Biochemist: The target is a DUF3848 domain-containing protein from Fusobacterium, possibly just one domain of it, and the binder is an antibody Fv.

Target: MSKRKKNLEKVIQQCQKTLDRIDEELTKPEPKLTPYDIEMGNFDEVPRLILKEAKKQIKIMMQVLDKNEYMPDYIYPLIDSYLIDTELCDLLFETESIYKKYT

Starting binder: VH: QVQLKESGPGLVAPSQSLSITCTVSGFSLEDIAVNWIRQPPGKGLEWLGMIRANGSTSYNSALKSRLSITKDNSKSQVFLKMNSLQTDDTARYYCARRGVDLEDFPLTSYWGQGTLVTVSA VL: DIQMTQTTSSLSASLGDRVTISCRASHDIDDGLNWYQQKPDGTLKLLIYYAEELVSGVPSRFSGSGSGTDYSLTISNLEQEDVATYFCQQIYTSVRTFGGGTKLEIK

The two are predicted to dock like this:
Amino acid sequence: MSKRKKNLEKVIQQCQKTLDRIDEELTKPEPKLTPYDIEMGNFDEVPRLILKEAKKQIKIMMQVLDKNEYMPDYIYPLIDSYLIDTELCDLLFETESIYKKYT
Amino acid sequence: QVQLKESGPGLVAPSQSLSITCTVSGFSLEDIAVNWIRQPPGKGLEWLGMIRANGSTSYNSALKSRLSITKDNSKSQVFLKMNSLQTDDTARYYCARRGVDLEDFPLTSYWGQGTLVTVSA
Amino acid sequence: DIQMTQTTSSLSASLGDRVTISCRASHDIDDGLNWYQQKPDGTLKLLIYYAEELVSGVPSRFSGSGSGTDYSLTISNLEQEDVATYFCQQIYTSVRTFGGGTKLEIK
Repeated sequence: MSKRKKNLEKVIQQCQKTLDRIDEELTKPEPKLTPYDIEMGNFDEVPRLILKEAKKQIKIMMQVLDKNEYMPDYIYPLIDSYLIDTELCDLLFETESIYKKYT
Repeated sequence: QVQLKESGPGLVAPSQSLSITCTVSGFSLEDIAVNWIRQPPGKGLEWLGMIRANGSTSYNSALKSRLSITKDNSKSQVFLKMNSLQTDDTARYYCARRGVDLEDFPLTSYWGQGTLVTVSA
Repeated sequence: DIQMTQTTSSLSASLGDRVTISCRASHDIDDGLNWYQQKPDGTLKLLIYYAEELVSGVPSRFSGSGSGTDYSLTISNLEQEDVATYFCQQIYTSVRTFGGGTKLEIK
């Protein structure tokens, strides 16, 4: 197996790990955030709308595996918020980083 | 089933504009980039450009000033426009997308059948 | 844009031969290279992606090699169905460039 194919398998594994973690989070009670709270970054958990969009994008990343054809943007709302020291936020950033590095 | 099909004018006069439509099925243009390639008769393949899921484009530098790629996601259609046609723009024009080889796919690249465009007075 | 050169435009070989088709990039493309087969009827098929990875369903007598700027496609034990034109394509940059093609004929 080539080095390139091994790297792409790492991307798929990372994407799947993050998708599984998003699904786990979506089974929890929905936080009560207004659209204004989301726009202003007034949250300490990743909002459901951001998670659902990230899930959609990560599935596309796994289908394409080429940053020249598909570049995700799900992290930008998270950059403007308070840094949440959570496994989920770390996974979301790490997944985008690994995709860009290895595709 | 992923399918792409080109539809074009067949015959075009020099100096006119070319418009070709790629109609896709089996996938969403909101998710997947579509590429345009042409092949003059008896010659090689020339990549023209692509339009990405988000609508951004990349073009062959030699042809960039004459090319425009757009799409309509709701109609599952991608449009190629090329201005100022000359006889050496005579070619078979293809739309295509890449596949992923990390699952049990028999194919990792999907091409339309192509449409012949002849530029002649 | 990155230029892709296939210096051999045509080659002729016998059934059962082993042939190698070369492709050179003007810049390092870090294994970002595809190989396509175009049959005489015009049908296009991806054979190799990322320089050396065989597409599922492609016969194992096809293989890809190379790195940096120099790449090659090898066809072992040539069969009549291998009569085709072979194109390399770089996918390292957003502007996807093809080589000029190598036409393979069997005597």

Where is the site?

Structural biologist: It spans Ser2 to Leu8 and Ile60 to Asp73, part helix and part loop. Binder residues take H: for heavy or L: for light, numbered sequentially along each chain, and target residues have no prefix. Every structure and binding verdict here is computed, not measured.

Biochemist: The parent is the best design so far, initially the starting one. H:Phe105 has no stable target contact, and L:Ser94 hydrogen-bonds to Asn68. Is binding predicted to be better with H:F105H and L:S94A?

Structural biologist: Yes, better, so this becomes the parent. H:His105 makes no lasting contact either, and L:Ala94 rests against Asn68. The binder repositions, gaining a salt bridge from H:Asp31 to Lys56 and losing L:Glu53's hydrogen bonds to Ser2. The serine's bond seems dispensable, but neither change can be credited alone.

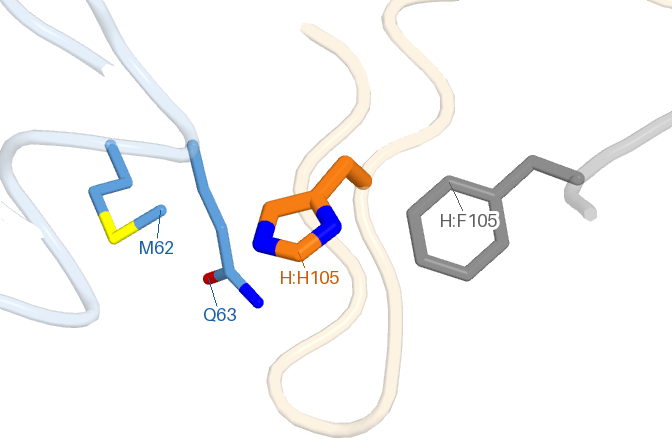
H:F105H near Met62 and Gln63, with the old binder laid onto the new pose, the old side chain gray, the new one orange and target residues blue. In every panel, a dashed line is a polar contact in that particular model; some don't hold up in repeat predictions, and the text doesn't count them.

Biochemist: L:Glu52 hydrogen-bonds to Ser2, L:Thr93 grazes Asn68, and L:Ala94 rests against it. Does predicted binding get worse or better with L:E52Y, L:T93P and L:A94V?

Structural biologist: Much worse, most likely. No reliable binding position emerges. Losing the carboxylate or stiffening CDR-L3 beside Asn68 could be responsible.

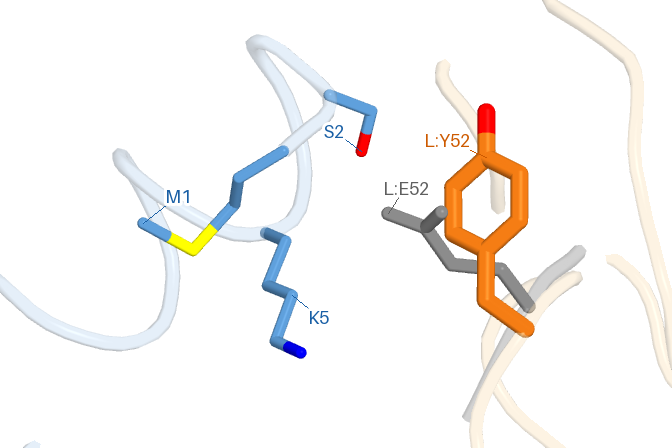
L:E52Y near Met1, Ser2 and Lys5, with the variant laid onto the earlier pose.

Biochemist: H:Ala33 sits against Glu69, and H:Leu102 brushes Ile60. Are H:A33Y and H:L102H a predicted upgrade?

Structural biologist: No, a large downgrade, with no dependable model of the complex. A tyrosine ring may not fit where alanine's methyl meets Glu69, though the histidine could contribute.

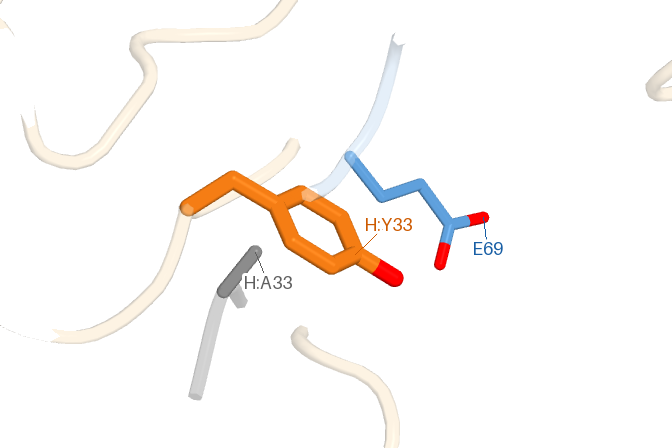
H:A33Y beside Glu69.

Biochemist: Is the binder expected to be worse after H:A33L and H:G99Y? The alanine meets Glu69, and the glycine just reaches Gln63.

Structural biologist: Yes, it is predicted to bind far worse, and its placement is uncertain. Both changes add bulk close to the target, so crowding is plausible, as is lost flexibility in CDR-H3.

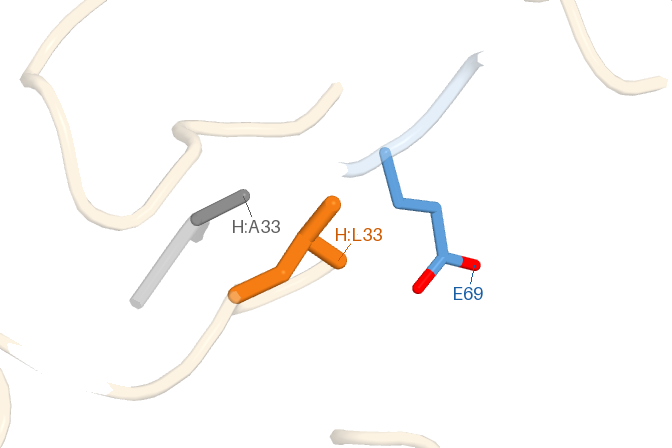
H:A33L beside Glu69.

Biochemist: H:Val100 lightly touches Gln63 and Val64, while H:His105 has no regular partner. Categorise the predicted effect of H:V100F with H:H105G.

Structural biologist: Affinity-neutral, so the parent stays. H:Phe100 only skims Gln63, and H:Gly105 finds no partner. The binder moves, and new contacts with Lys5 and Leu65 may offset losses that include the Lys56 salt bridge.

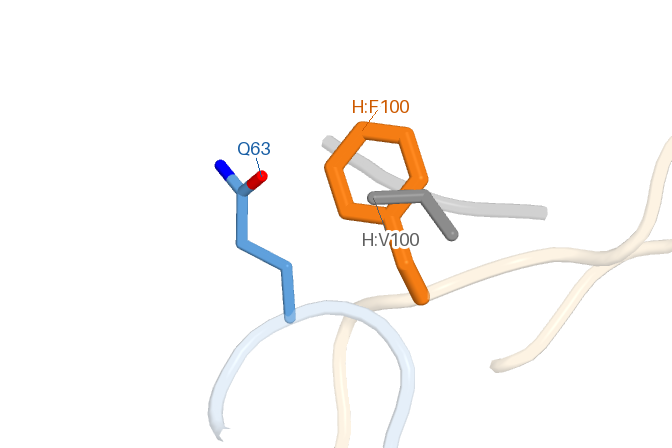
H:V100F near Gln63, with the old binder laid onto the new pose.

Biochemist: H:Ala33 contacts Glu69, H:Arg52 hydrogen-bonds to the Asn68 backbone, and L:Ile91 grazes Asp66 and Asn68. Is modelled binding better with H:A33M, H:R52Y and L:I91H?

Structural biologist: No, far worse, and the model cannot place the binder with confidence. Every large replacement for H:Ala33 has now done this, suggesting little room by Glu69, although each came with other changes.

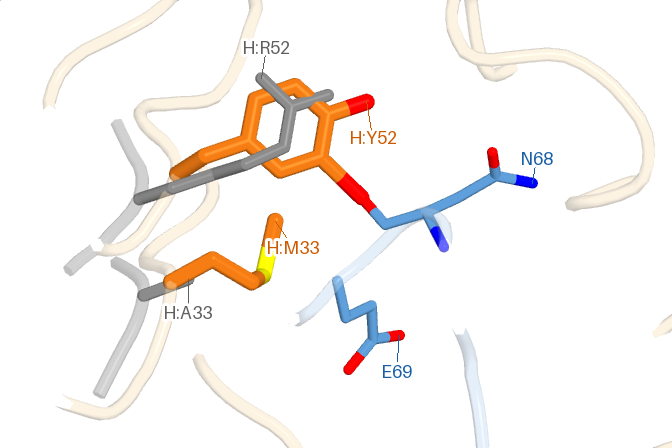
H:R52Y and H:A33M near Asn68 and Glu69.

Biochemist: H:Leu102 brushes Ile60, H:Leu107 skims Gln63 to Leu65, and L:Glu53 lies against Lys5 in a salt bridge. Does predicted binding get worse or better with H:L102F, H:L107Q and L:E53D?

Structural biologist: Most likely neither, and the parent stands. Both new heavy-chain residues lack lasting contacts, while L:Asp53 keeps the salt bridge. The leucines probably add little, and the shorter acid still reaches the lysine.

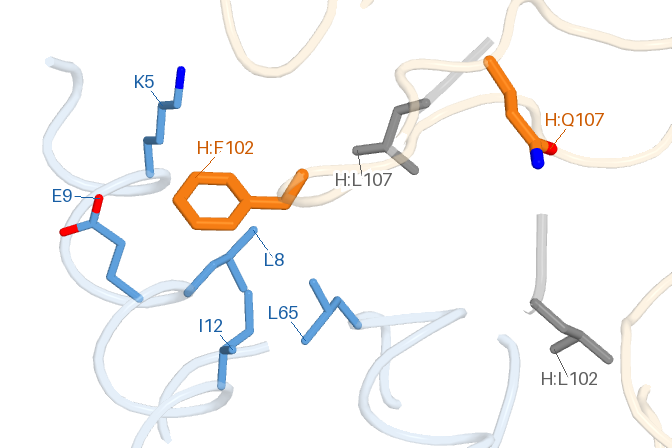
H:L102F and H:L107Q near Lys5, Leu8, Glu9, Ile12 and Leu65, with the old binder laid onto the new pose.

Biochemist: L:Ile29 touches Arg4 lightly, and L:Asp31 lies against it. Are L:I29P and L:D31P a predicted upgrade?

Structural biologist: No, a steep downgrade, without a trustworthy bound arrangement. Prolines restrict the backbone and remove its amide hydrogens, which may distort CDR-L1 beside Arg4.

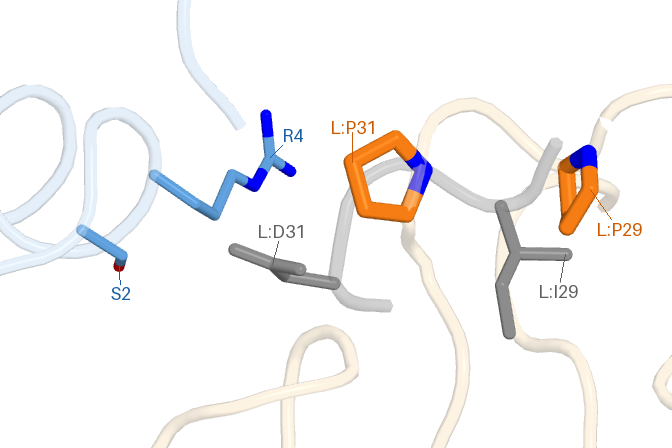
L:D31P and L:I29P near Ser2 and Arg4.

Biochemist: H:Asp31 pairs with Lys56 and contacts Ile60, which H:Leu102 brushes. L:Arg96 forms salt bridges with Asp66 and Glu69. Is the binder expected to be worse after H:D31Y, H:L102W and L:R96K?

Structural biologist: Yes, far worse in the prediction, with no convincing placement. Lysine keeps the charge but may not span both acids as arginine's broad guanidinium does. The lost aspartate or bulky tryptophan could also matter.

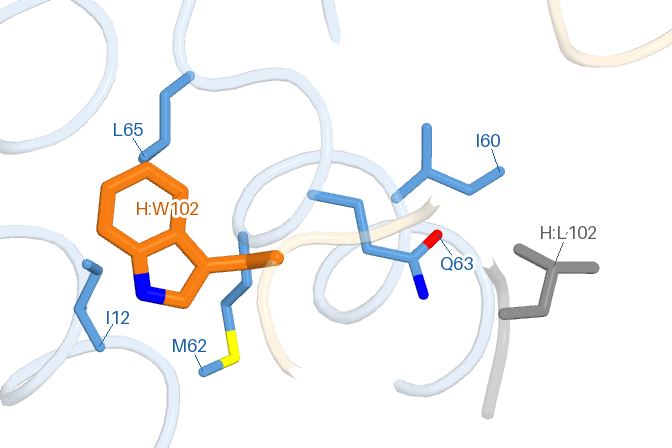
H:L102W near Ile12, Ile60, Met62, Gln63 and Leu65, with the variant laid onto the earlier pose.

Biochemist: L:Asp31 contacts Arg4. L:Tyr50 lies against Arg4 and Leu8 and hydrogen-bonds to the Leu65 backbone. How would the prediction categorise L:D31S with L:Y50S?

Structural biologist: Strongly affinity-reducing, with the complex left uncertain. Serine probably cannot cover the surface that the ring does, and a negative charge near Arg4 goes too.

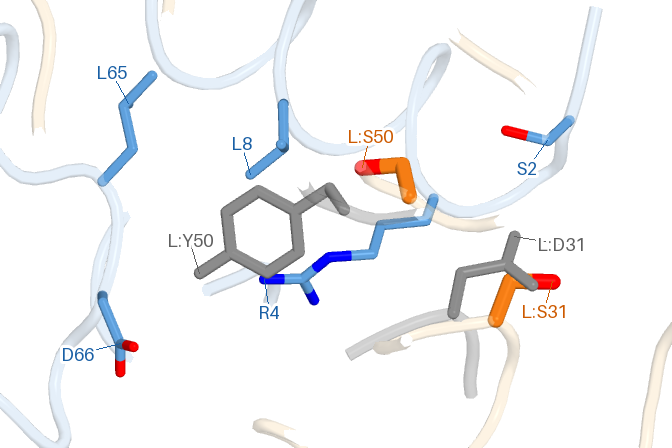
L:Y50S and L:D31S near Ser2, Arg4, Leu8, Leu65 and Asp66.

Biochemist: L:Glu52 hydrogen-bonds to Ser2, and L:Ile91 grazes Asp66 and Asn68. Is predicted binding better with L:E52D and L:I91M?

Structural biologist: No, about the same, so neither is kept. L:Asp52 touches Ser2 without hydrogen bonds, and L:Met91 skims Asp66 and Glu69. As the binder shifts, L:Tyr50 gains contact with Lys5 but loses its Leu65 bond. The bonds to Ser2 appear optional.

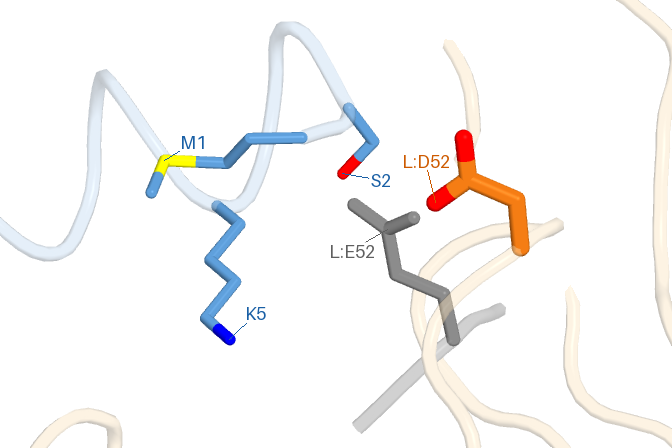
L:E52D near Met1, Ser2 and Lys5.

Biochemist: H:Ile32 has no stable contact, H:Arg52 bonds to the Asn68 backbone, and H:Leu102 brushes Ile60. Does predicted binding get worse or better with H:I32F, H:R52P and H:L102D?

Structural biologist: Better, most likely, making this the new parent. H:Phe32 settles against Val64, H:Pro52 meets Glu69, and H:Asp102 grazes Gln63. H:Ala53 and H:Asn54 gain hydrogen bonds to the backbone of Glu69 and Met71, respectively, while L:Tyr50 loses its bond to Leu65. The added nonpolar contact and backbone pairing may outweigh the losses, but no change is isolated.

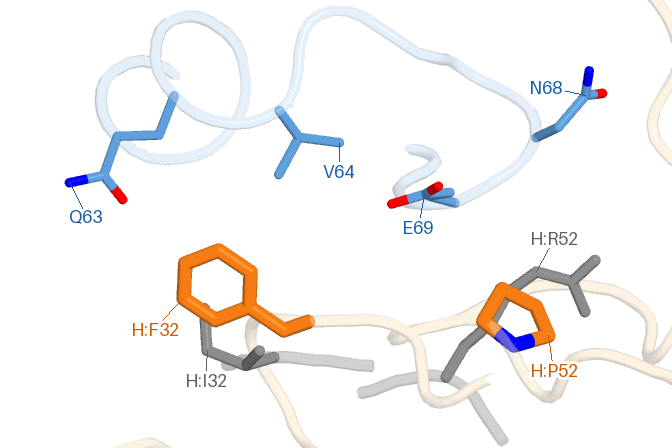
H:R52P and H:I32F near Gln63, Val64, Asn68 and Glu69.

Biochemist: H:Arg98 lies against Val64 and bonds to its backbone, and L:Ala94 contacts Asn68. Are H:R98K and L:A94I a predicted upgrade?

Structural biologist: No, a downgrade. H:Lys98 keeps the hydrogen bond but loses the packing. L:Ile94 still meets Asn68, but H:Met50 no longer does, and H:Asn54 lets go of Met71. Lysine may cover less surface, or the branched isoleucine may nudge the target's loop.

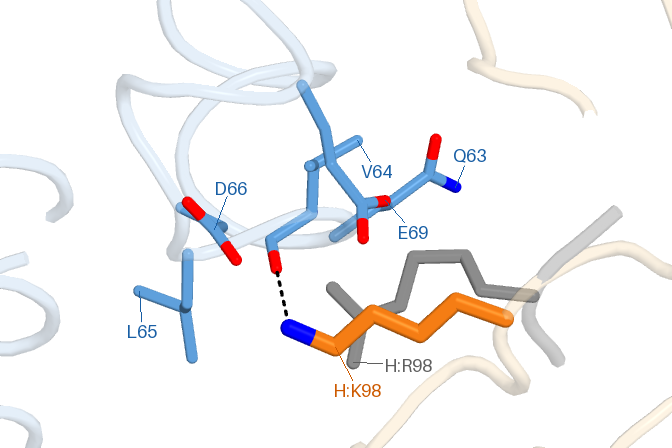
H:R98K near Gln63, Val64, Leu65, Asp66 and Glu69.

Biochemist: H:Phe32 contacts Val64, L:Tyr50 contacts Arg4 and Leu8, and L:Ala94 contacts Asn68. Is the binder expected to be worse after H:F32Y, L:Y50F and L:A94I?

Structural biologist: Yes, its predicted binding is far worse. H:Tyr32 keeps Val64 and adds a hydrogen bond to Gln63, L:Phe50 trades Arg4 for Leu65, and L:Ile94 stays on Asn68. H:Met50 again loses Asn68, possibly because of the isoleucine, and H:Arg98 loses its Val64 bond. These contacts don't fully explain so large a drop.

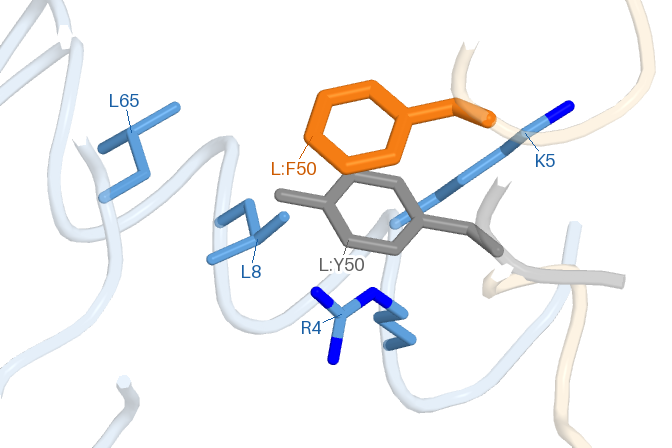
L:Y50F near Arg4, Lys5, Leu8 and Leu65.

Biochemist: H:Ala33 meets Glu69, L:Tyr50 meets Arg4 and Leu8, and L:Tyr92 grazes Asn68. Categorise the predicted effect of H:A33N, L:Y50L and L:Y92L.

Structural biologist: Affinity-reducing. H:Asn33 hydrogen-bonds to the backbone of Asn68 and Glu69, but L:Leu50 retains only Leu8, and L:Leu92 just reaches Arg4. The binder moves, taking H:Phe32 from Val64 to Ile60 and Tyr70. Reduced coverage of Arg4 may outweigh the new bonds.

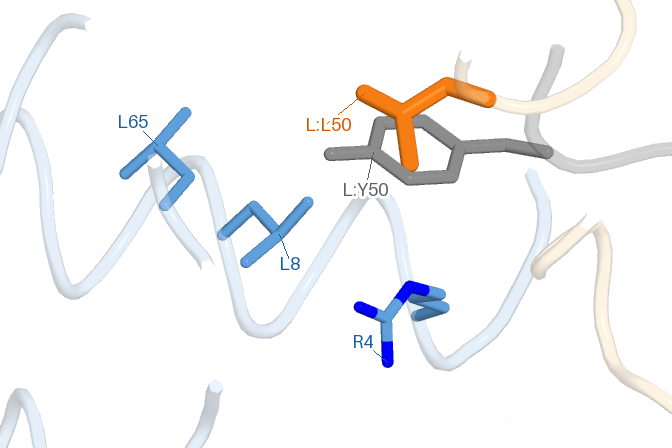
L:Y50L near Arg4, Leu8 and Leu65.

Biochemist: H:Pro52 rests on Glu69, and H:His105 has no stable contact. Is modelled binding better with H:P52R and H:H105N?

Structural biologist: Yes, far better, and both are kept. The restored H:Arg52 lies along Asn68 and hydrogen-bonds to it, while H:Asn105 has no lasting partner. The binder resettles, H:Phe32 leaves Val64, and H:Asp31 exchanges Ile60 for Tyr70 and a backbone bond with Met71, though it nears the like-charged Asp73. Arginine's reach may help, so the earlier gain may have come despite the proline, but an indirect effect of H:Asn105 remains possible.

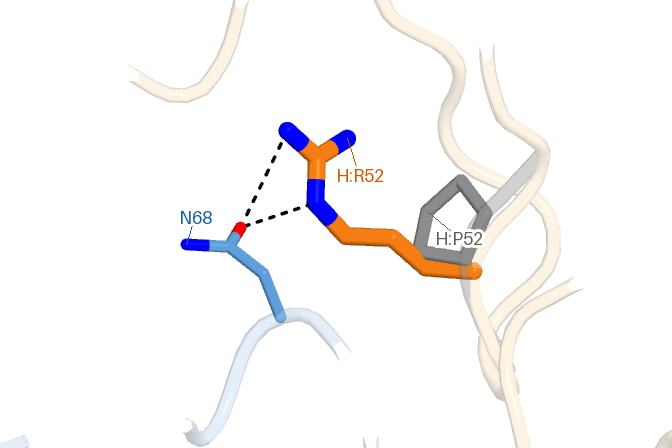
H:P52R beside Asn68, with the old binder laid onto the new pose.

Biochemist: Which design is best overall?

Structural biologist: That one, with a confidently modelled interface and far better predicted binding than the start. Its net changes are H:I32F, H:L102D, H:F105N and L:S94A.

Final binder: VH: QVQLKESGPGLVAPSQSLSITCTVSGFSLEDFAVNWIRQPPGKGLEWLGMIRANGSTSYNSALKSRLSITKDNSKSQVFLKMNSLQTDDTARYYCARRGVDDEDNPLTSYWGQGTLVTVSA VL: DIQMTQTTSSLSASLGDRVTISCRASHDIDDGLNWYQQKPDGTLKLLIYYAEELVSGVPSRFSGSGSGTDYSLTISNLEQEDVATYFCQQIYTAVRTFGGGTKLEIK

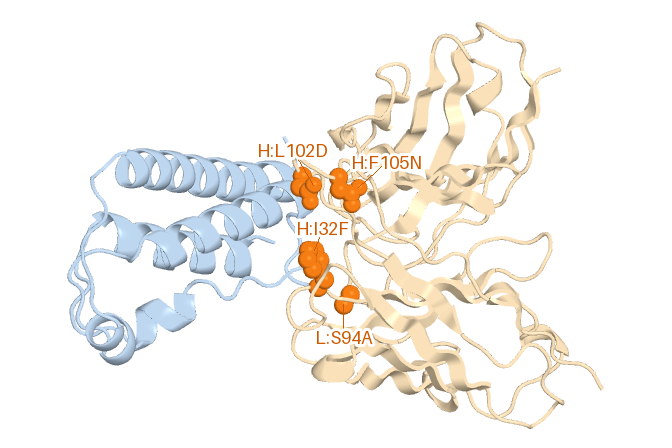
The whole final complex, with the target pale blue, the binder pale orange and side chains that differ from the start as orange spheres.

Biochemist: What does this target want from a binder?

Structural biologist: Around Asp66 to Glu69, the predictions favor arginines and polar partners. L:Arg96 bridges Asp66 and Glu69, H:Arg52 bonds to Asn68, and H:Asn35 bonds to Glu69. H:Arg98 lies across Val64 and Glu69 and bonds to the Gln63 backbone. Alanine suits H:33 and L:94, where room appears limited.

They also favor aromatic rings on the nonpolar surfaces, with H:Phe32 on Ile60 and Tyr70, and L:Tyr50 across Arg4, Leu8 and Leu65. The basic N-terminus is met by acids, L:Asp30 at Arg4 and L:Glu52 at Lys5. H:102 need not be hydrophobic.

They disfavor variants with bulk at H:33 or L:94, prolines in CDR-L1, lysine in place of H:Arg98 or L:Arg96, or a replacement for L:Tyr50. Since changes always came in groups, each of these preferences is an inference.